The target is the IIA component of a beta-glucoside-specific PTS system from Bacilli.

Target sequence: MADNNELTTELDSMAIILHAGNAKSCAFEALKEVKERNTEAFTRKITEAKEEIKLAHRAHAELLRKLSSENRMKEVDLLLVHAEGHLSSTDIAVDMIRELGEIYQWKWSLSNE

Starting minibinder sequence: SGEFSGLSDEEFLERMRAGIKALALGDPEARDYLRRLFEEAARRHPDARDLIEAVRDAVPEDF

The two are predicted to dock like this:
Amino acid sequence: MADNNELTTELDSMAIILHAGNAKSCAFEALKEVKERNTEAFTRKITEAKEEIKLAHRAHAELLRKLSSENRMKEVDLLLVHAEGHLSSTDIAVDMIRELGEIYQWKWSLSNE
Amino acid sequence: SGEFSGLSDEEFLERMRAGIKALALGDPEARDYLRRLFEEAARRHPDARDLIEAVRDAVPEDF
């Protein structure tokens, strides 16, 4: 018989993955915008991606706080570990895109001189 | 083990930024360096491989 706490932990881990996936989707859109030299749209999409990453981090922190406060840290499972890895990997990839866009804009400023 | 062994994620981002700037300034070694850097990033972050490869492909062939 499945424990309700196990189901709730799985749903919370899925929320982390969902927000990281939303960030990834925004990051792909940002890449499209920077290649088309749409600076304002690029900035907006990067901001949206970073907001989703913040939501994923908050969901993660809240889950760990809940498990700790309920003395349930032993319930950390492979899905949560996977969600943490996915969030971390997505976070760095979004930062790579932000850096690329800033360098595109710097390069374009050199060309206009 | 390798040329990027022991780098933190922050150090990795610094190397990427420097490499792309070098490419923009015409350094002939920069593109191959960036290719190796992006391959290592994808190995470290398999869950973001598709996005990292998209970043690699977005680096212009000529600035």
């Amino acid at each position: 018989m499945a424990d309700n706490n196990e189901l709730t932990t799985e749903l919370d881990s899925m929320a982390i993955i969902l927000h990281a996936g939303n960030a990834k989707s925004c990051a792909f859109e940002a890449l499209k915008e920077v290649k088309e030299r749409n600076t304002e749209a690029f900035t907006r999409k990067i901001t949206e991606a970073k907001e989703e990453i913040k939501l994923a981090h908050r969901a993660h922190a809240e889950l760990l706080r809940k498990l700790s406060s309920e003395n349930r840290m032993k319930e950390v499972d492979l899905l949560l570990v996977h969600a943490e890895g996915h969030l971390s990997s997505t976070d760095i990839a979004v930062d790579m895109i932000r850096e690329l866009g800033e360098i595109y804009q710097w390069k374009w400023s050199l060309s206009n001189e | 083990s390798g040329e990027f062994s022991g780098l933190s994620d922050e150090e990795f981002l610094e190397r990427m930024r420097a490499g792309i700037k070098a490419l923009a300034l015409g350094d002939p070694e920069a593109r191959d360096y960036l290719r190796r850097l992006f391959e290592e990033a994808a190995r470290r972050h398999p869950d973001a491989r598709d996005l990292i490869e998209a970043v690699r492909d977005a680096v212009p062939e000529d600035f």

All structures and binding effects described here are computed predictions, and none has been measured.

## Variant 1: R17->D/I20->A

With R17->D/I20->A, the binder is predicted to bind far more loosely than the starting sequence, which remains the working design. In the binder's first helix, R17 forms salt bridges with target E99 and E102 and rests against target I103. Aspartate loses these interactions and puts a negative charge beside E99. Binder A20 still touches target I103, as isoleucine does. The charge reversal is the likelier cause of the loss, although a pair of substitutions cannot establish that.

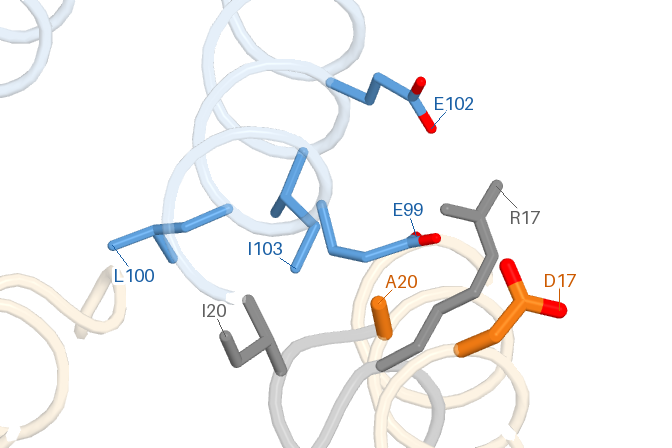
R17->D/I20->A near target E99, L100, E102 and I103, with old side chains in gray, new ones in orange and target residues in blue. Each close-up shows one of several predicted models, with close polar atoms joined by dashes; a bond that most other predictions lack is treated as absent in the text.

## Variant 2: L13->Y

With L13->Y in place, the binder is expected to bind worse, so leucine stays. Binder L13, in the first helix, lies against target I92, D95 and M96. Tyrosine only grazes target D95 and E99, and nearby binder D9 loses its contact with target I92. The larger, rigid ring apparently cannot settle on the nonpolar surface that leucine covers.

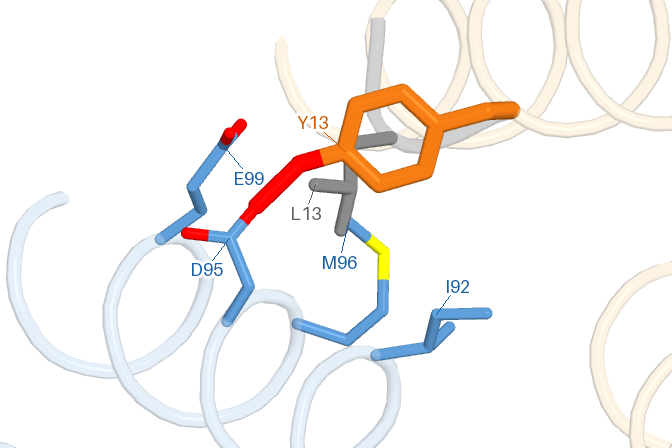
L13->Y beside target I92, D95, M96 and E99.

## Variant 3: R17->I/H45->L/V55->S

R17->I/H45->L/V55->S sends predicted binding sharply downward and is discarded. In the working design, R17 pairs with the target's glutamates, loop residue H45 hydrogen-bonds to target S89, and V55 in the third helix meets target L31 and I97. The variant cannot be placed reliably on the target, so its contacts are unknown. Losing the charge, the hydrogen bond or the nonpolar packing could each contribute.

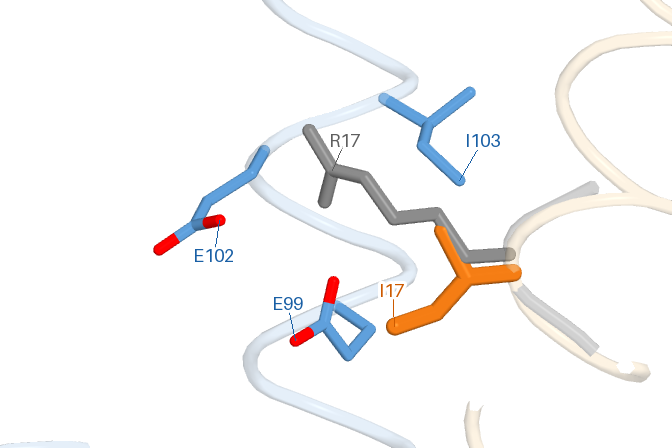
R17->I near target E99, E102 and I103, with the variant laid onto the earlier design's pose.

## Variant 4: L51->Y/I52->Y

The L51->Y/I52->Y binder is predicted to hold the target much more loosely and is set aside. In the binder's third helix, L51 sits among target K24, A27, F28, A93 and I97, while I52 touches target M96. No dependable bound arrangement emerges for the variant. A reasonable inference is that adjacent tyrosines are too bulky for this largely nonpolar patch.

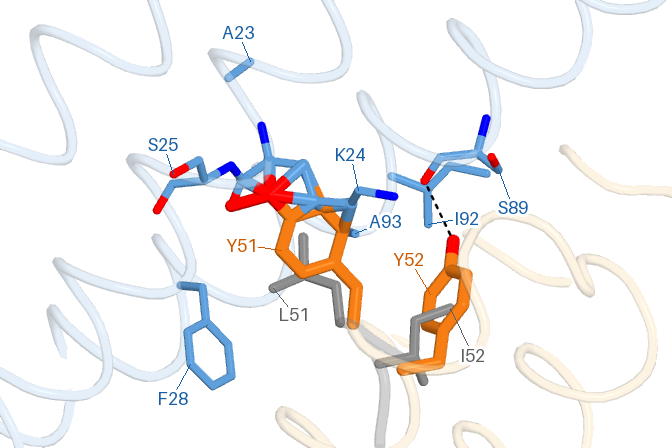
L51->Y/I52->Y with target residues including K24, F28, S89, I92 and A93.

## Variant 5: R17->M/V59->T

With R17->M/V59->T in place, modelled binding is far worse, and neither substitution is kept. Binder M17 lies against target E99 but, being uncharged, cannot replace arginine's salt bridges. Binder position 59, in the third helix, only brushes target L100 as either valine or threonine. The contacts again point toward the positive charge at binder position 17, without isolating it.

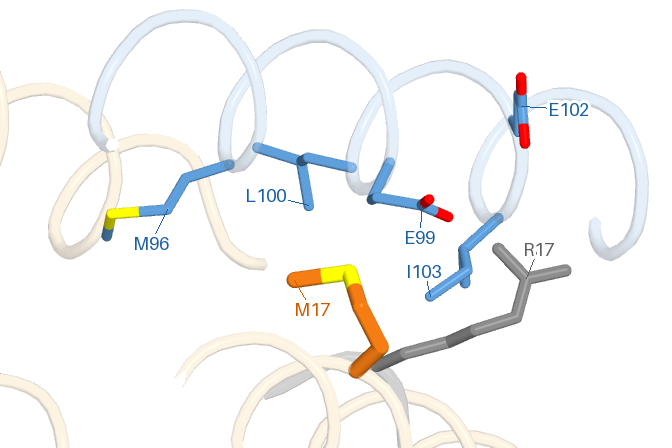
R17->M with target M96, E99, L100, E102 and I103.

## Variant 6: E53->Y

E53->Y moves predicted binding in no clear direction and is not adopted. Although position 53 belongs to the binder's third helix, neither glutamate nor tyrosine makes a lasting contact with the target. This probably explains why so large a change in chemistry matters so little.

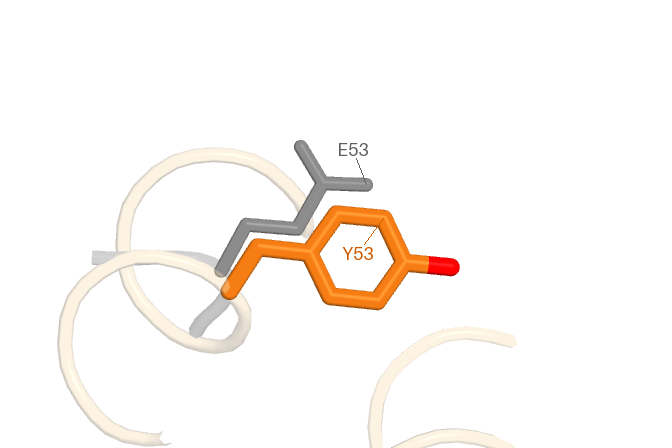
E53->Y, with no target residue near enough to be drawn.

## Variant 7: M16->K/R17->M/F63->W

With M16->K/R17->M/F63->W, the computed binding is far looser, and the working design stands. Before the change, binder M16 lies on target M96 and E99, binder R17 supplies salt bridges, and the binder's terminal F63 touches target K107. The variant's position on the target is too uncertain to assign contacts. Putting a charge beside target M96 while removing one beside the glutamates may be costly, and the tryptophan's part is unknown.

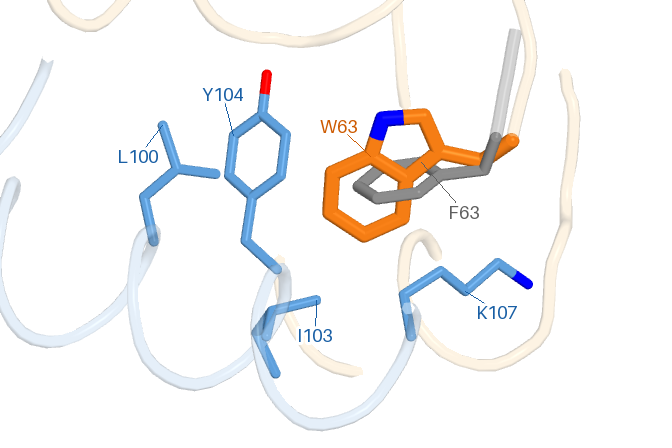
F63->W with target L100, I103, Y104 and K107.

## Variant 8: I20->L

With I20->L in place, the binder is expected to bind far better, and this variant becomes the working design. From the binder's first helix, isoleucine reaches target I103, whereas leucine reaches both L100 and I103. Binder A41 and F63 also gain contacts with target M96 and I103, respectively, though binder A24 leaves target W106. The two side chains are isomers, so the gain probably comes from shape: branching farther from the backbone seems to let leucine cover more of the nonpolar surface.

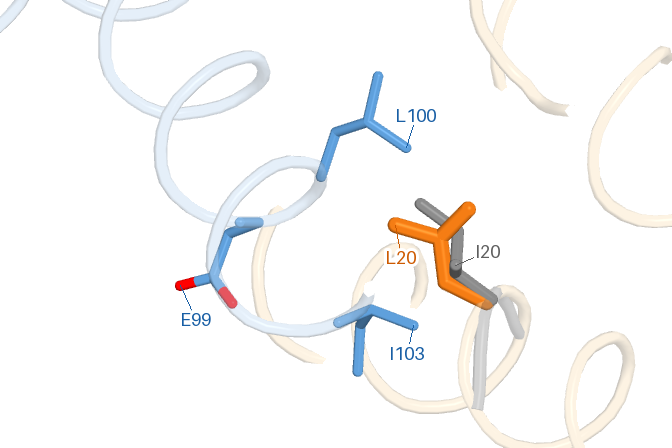
I20->L beside target E99, L100 and I103.

## Variant 9: R44->K/H45->F/P60->M

R44->K/H45->F/P60->M shifts predicted binding upward, and all three substitutions enter the working design. In the binder's loop, F45 gives up histidine's hydrogen bond to target S89 but still lies against S89 and I92. Binder position 44, in the second helix, has no stable target contact before or after, and binder M60 loses proline's contact with target Y104. A more hydrophobic ring beside target I92 is a plausible source of the gain, but no single substitution can be credited.

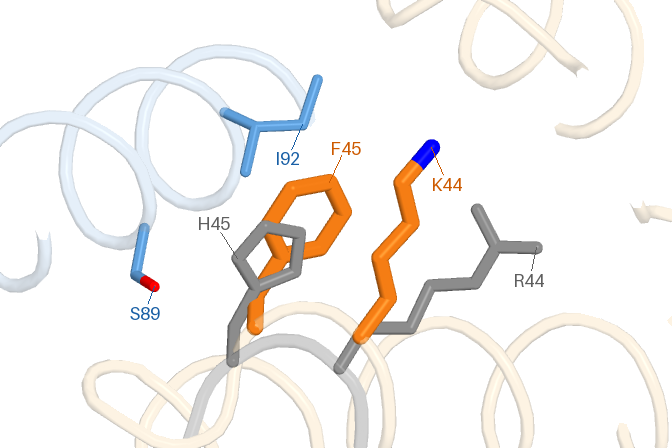
H45->F and R44->K with target S89 and I92.

## Variant 10: D9->E/L25->M/F45->L

The D9->E/L25->M/F45->L binder is predicted to bind more loosely than the working design and is dropped. Each binder position keeps its partners: 9 touches target I92, 25 touches target W106, and 45 touches target S89 and I92. However, the longer glutamate in the first helix brings its negative charge close to target D95. That repulsion may explain the decline, as may the loss of the loop's aromatic ring.

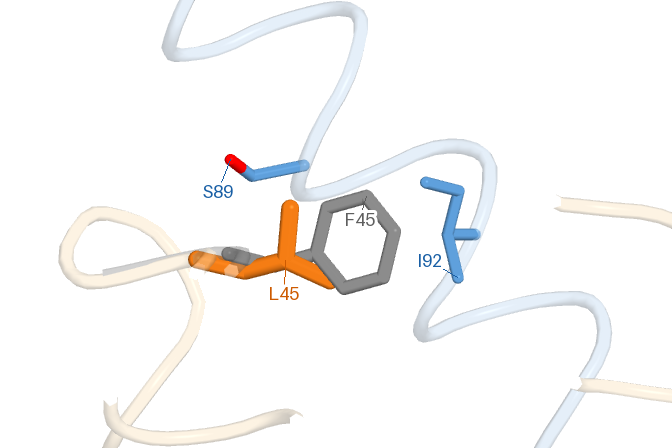
F45->L beside target S89 and I92.

## Variant 11: L51->R/A58->Q

With L51->R/A58->Q in place, expected binding is far worse, and the pair is rejected. In the working design's third helix, L51 nestles against target K24, A27, F28 and A93, and A58 meets target K35. No trustworthy placement is found for the variant. Arginine would bring a long, charged side chain into a mostly nonpolar site beside a lysine, a likely penalty, although the glutamine may contribute too.

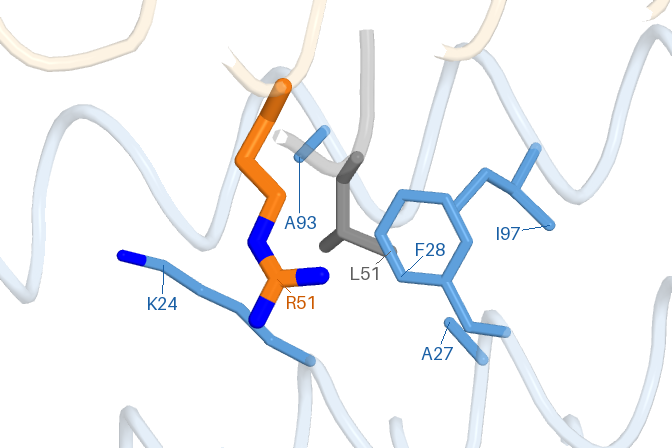
L51->R with target K24, A27, F28, A93 and I97.

## Variant 12: I52->E/A58->G

For I52->E/A58->G, the predicted direction is steeply downward, so the working design is unchanged. Binder E52 no longer makes isoleucine's contact with target M96. Binder G58 only skims target K35 and Y104, where alanine rests on K35. A carboxylate is a poor partner for methionine, and glycine tends to destabilize helices, so either substitution could weaken the third helix's fit.

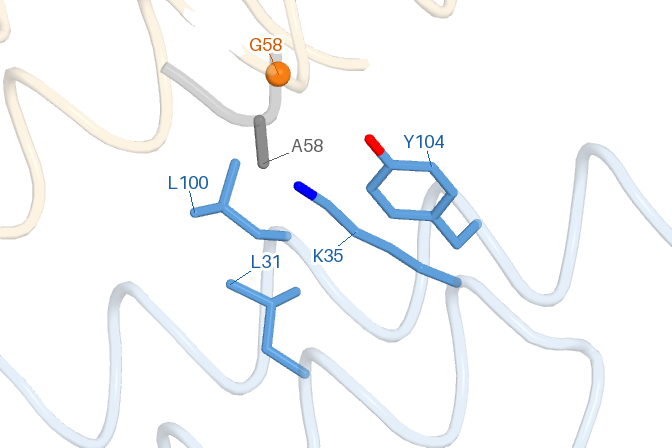
A58->G with target L31, K35, L100 and Y104.

## Variant 13: R35->Q

The R35->Q binder is predicted to bind much like the working design, which keeps its arginine. Binder position 35 lies in the second helix and has no persistent target contact with either side chain. Removing a positive charge appears to cost little when that charge has no partner on the target.

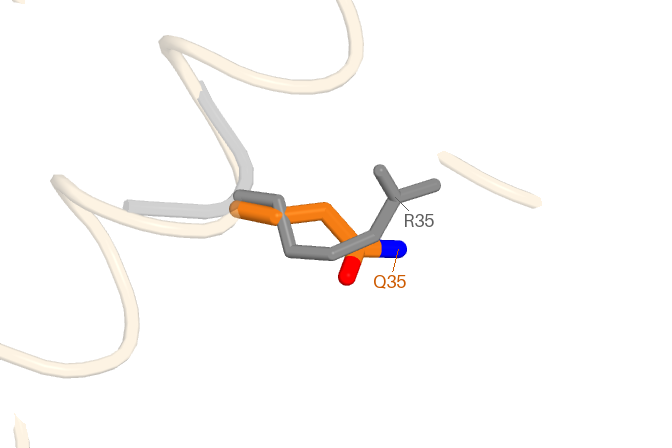
R35->Q, with no target residue close enough to appear.

## Variant 14: D9->L/L13->A

With D9->L/L13->A in place, the binder is modelled as binding far worse, and neither change is retained. Binder L9 touches target I92, as aspartate does, but binder A13 loses leucine's hold on target I92, D95 and M96. Binder L20 and F38 also lose contact with target L100 and M96, respectively. Shortening residue 13 probably leaves a gap under the first helix, though the effect of D9->L cannot be separated out.

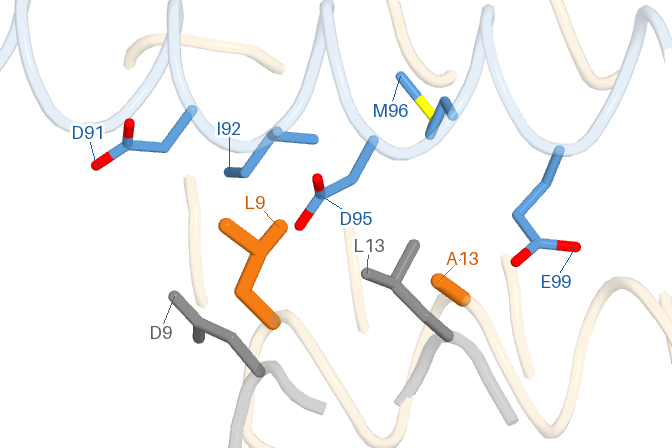
L13->A and D9->L with target D91, I92, D95, M96 and E99.

## Variant 15: F12->Y/F45->K/A58->E

F12->Y/F45->K/A58->E moves computed binding downward and is not carried forward. In the binder's first helix, Y12 loses phenylalanine's contact with target M96. Binder K45 still meets target S89 and I92, but with a charged chain instead of a nonpolar ring. Binder E58 keeps target K35 and adds contact with target L31 and a hydrogen bond to target Y104. Any benefit from these additions seems outweighed, perhaps by the greater polarity at binder positions 12 and 45.

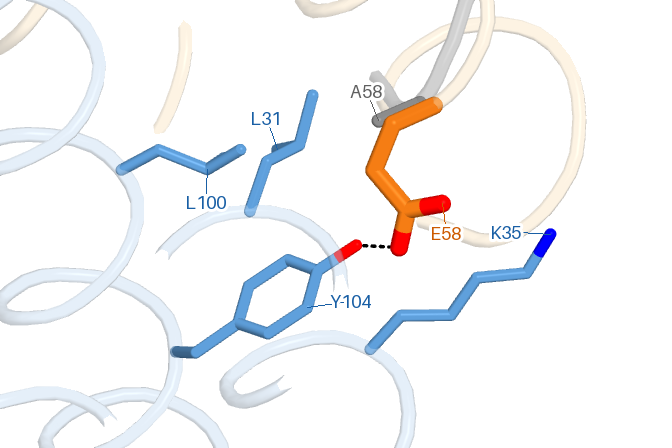
A58->E with target L31, K35, L100 and Y104.

## Variant 16: L13->G

With L13->G, the binder is predicted to bind more loosely, so leucine again stays. Glycine has no side chain to cover target I92, D95 and M96, and it may also loosen the first helix. This single substitution supports a role for binder L13 itself. New interactions, including a salt bridge from binder R17 to target D95, may soften the loss.

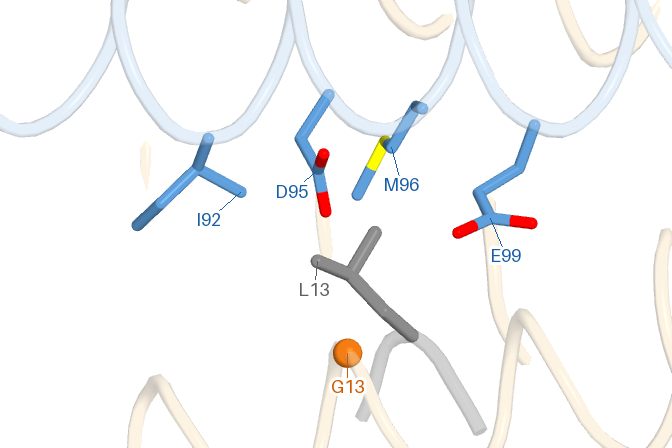
L13->G beside target I92, D95, M96 and E99.

## Variant 17: Y33->L/L51->A

With Y33->L/L51->A in place, the binder is expected to bind worse, and the pair is set aside. Binder position 33, in the second helix, makes no sustained target contact in either form. Binder A51 retains target F28 and A93 but no longer reaches K24 and A27. Reduced packing is the likelier explanation. Together with the tyrosine and arginine variants, this suggests that the site suits a medium-sized nonpolar residue.

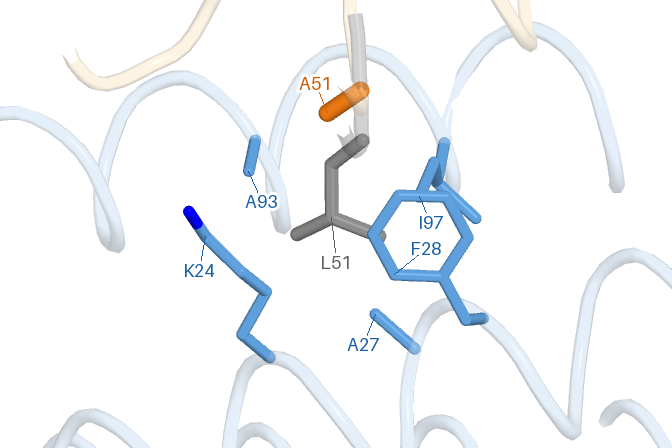
L51->A with target K24, A27, F28, A93 and I97.

## Variant 18: L20->I/V55->L

L20->I/V55->L moves predicted binding upward, and the variant becomes the working design. In the binder's third helix, V55 touches only target I97 at this stage, whereas the longer L55 spans target M96, I97 and L100. Binder position 20 returns to isoleucine, keeping target I103 and giving up L100.

Because leucine at binder position 20 is strongly favored in variant 8, the gain here plausibly comes from L55, though neither change is tested alone in this background. One reading is that target L100 can be covered from either helix. The combination of both leucines is untested.

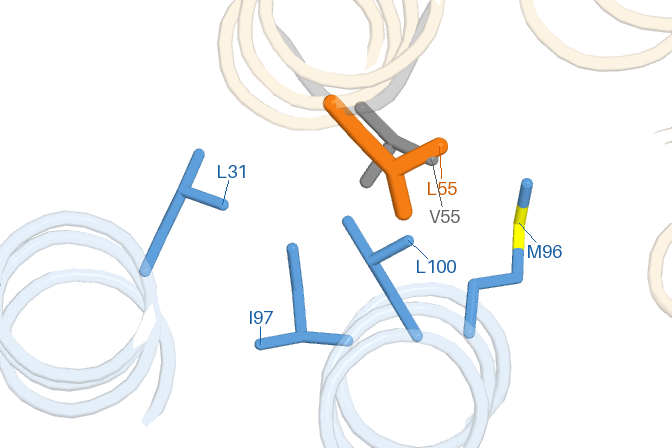
V55->L with target L31, M96, I97 and L100.

## Variant 19: L13->I/A58->E

The L13->I/A58->E binder is predicted to bind far more loosely and is discarded. Binder I13 keeps target I92 and D95 but trades M96 for E99. Binder E58 adds a salt bridge to target K35, which alanine only touches, while binder L55 loses target L100. The lost nonpolar contacts may outweigh the new charge pair, although the two substitutions cannot be judged separately.

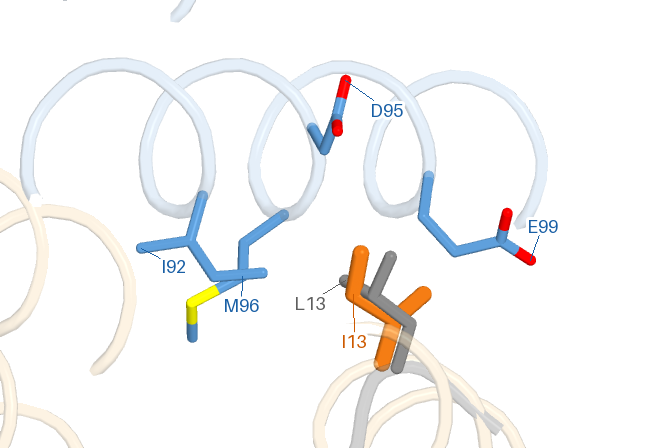
L13->I beside target I92, D95, M96 and E99.

## The final design

The best design overall is variant 18, which differs from the start by R44->K/H45->F/V55->L/P60->M. It is predicted to bind far better than the starting minibinder, and its interface is modelled with confidence.

Final sequence: SGEFSGLSDEEFLERMRAGIKALALGDPEARDYLRRLFEEAARKFPDARDLIEALRDAVMEDF

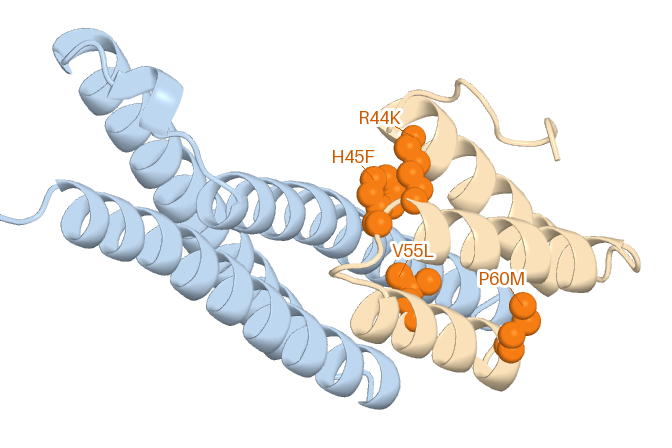
The whole final complex, with the target in pale blue, the binder in pale orange and side chains that differ from the start as orange spheres.

## What the target favors

The predictions favor a binder that covers the target's nonpolar stretch of I92, A93, M96, I97, L100 and I103 with well-fitted aliphatic side chains. Leucine is the preferred residue among those tried at binder position 13, against target I92 and M96, and apparently at binder position 51, beside target F28 and A93. Reaching target L100 with a leucine, from binder position 20 or 55, accompanies stronger predicted binding. Binder M16, F38 and I52 add nonpolar cover around target M96.

Around this core, the favored designs keep a positive R17 opposite target E99 and carry an aromatic F45 against target S89 and I92, although the evidence for both comes from combined substitutions. The final model also pairs binder D50 with target K24 and binder E61 with target K35, but neither binder position is varied.

The predictions disfavor shrinking binder L13 or L51 or replacing them with tyrosine, placing charges at the binder's nonpolar positions 16, 51 and 52, removing the charge of binder R17, and bringing acidic side chains close to target D95 or E99. Most of these cautions are likewise inferred from combined substitutions. Changes away from the interface, at binder positions 35 and 53, make little predicted difference, and the variants that gain a hydrogen bond or salt bridge through binder E58 while losing nonpolar contact elsewhere are predicted to bind more weakly.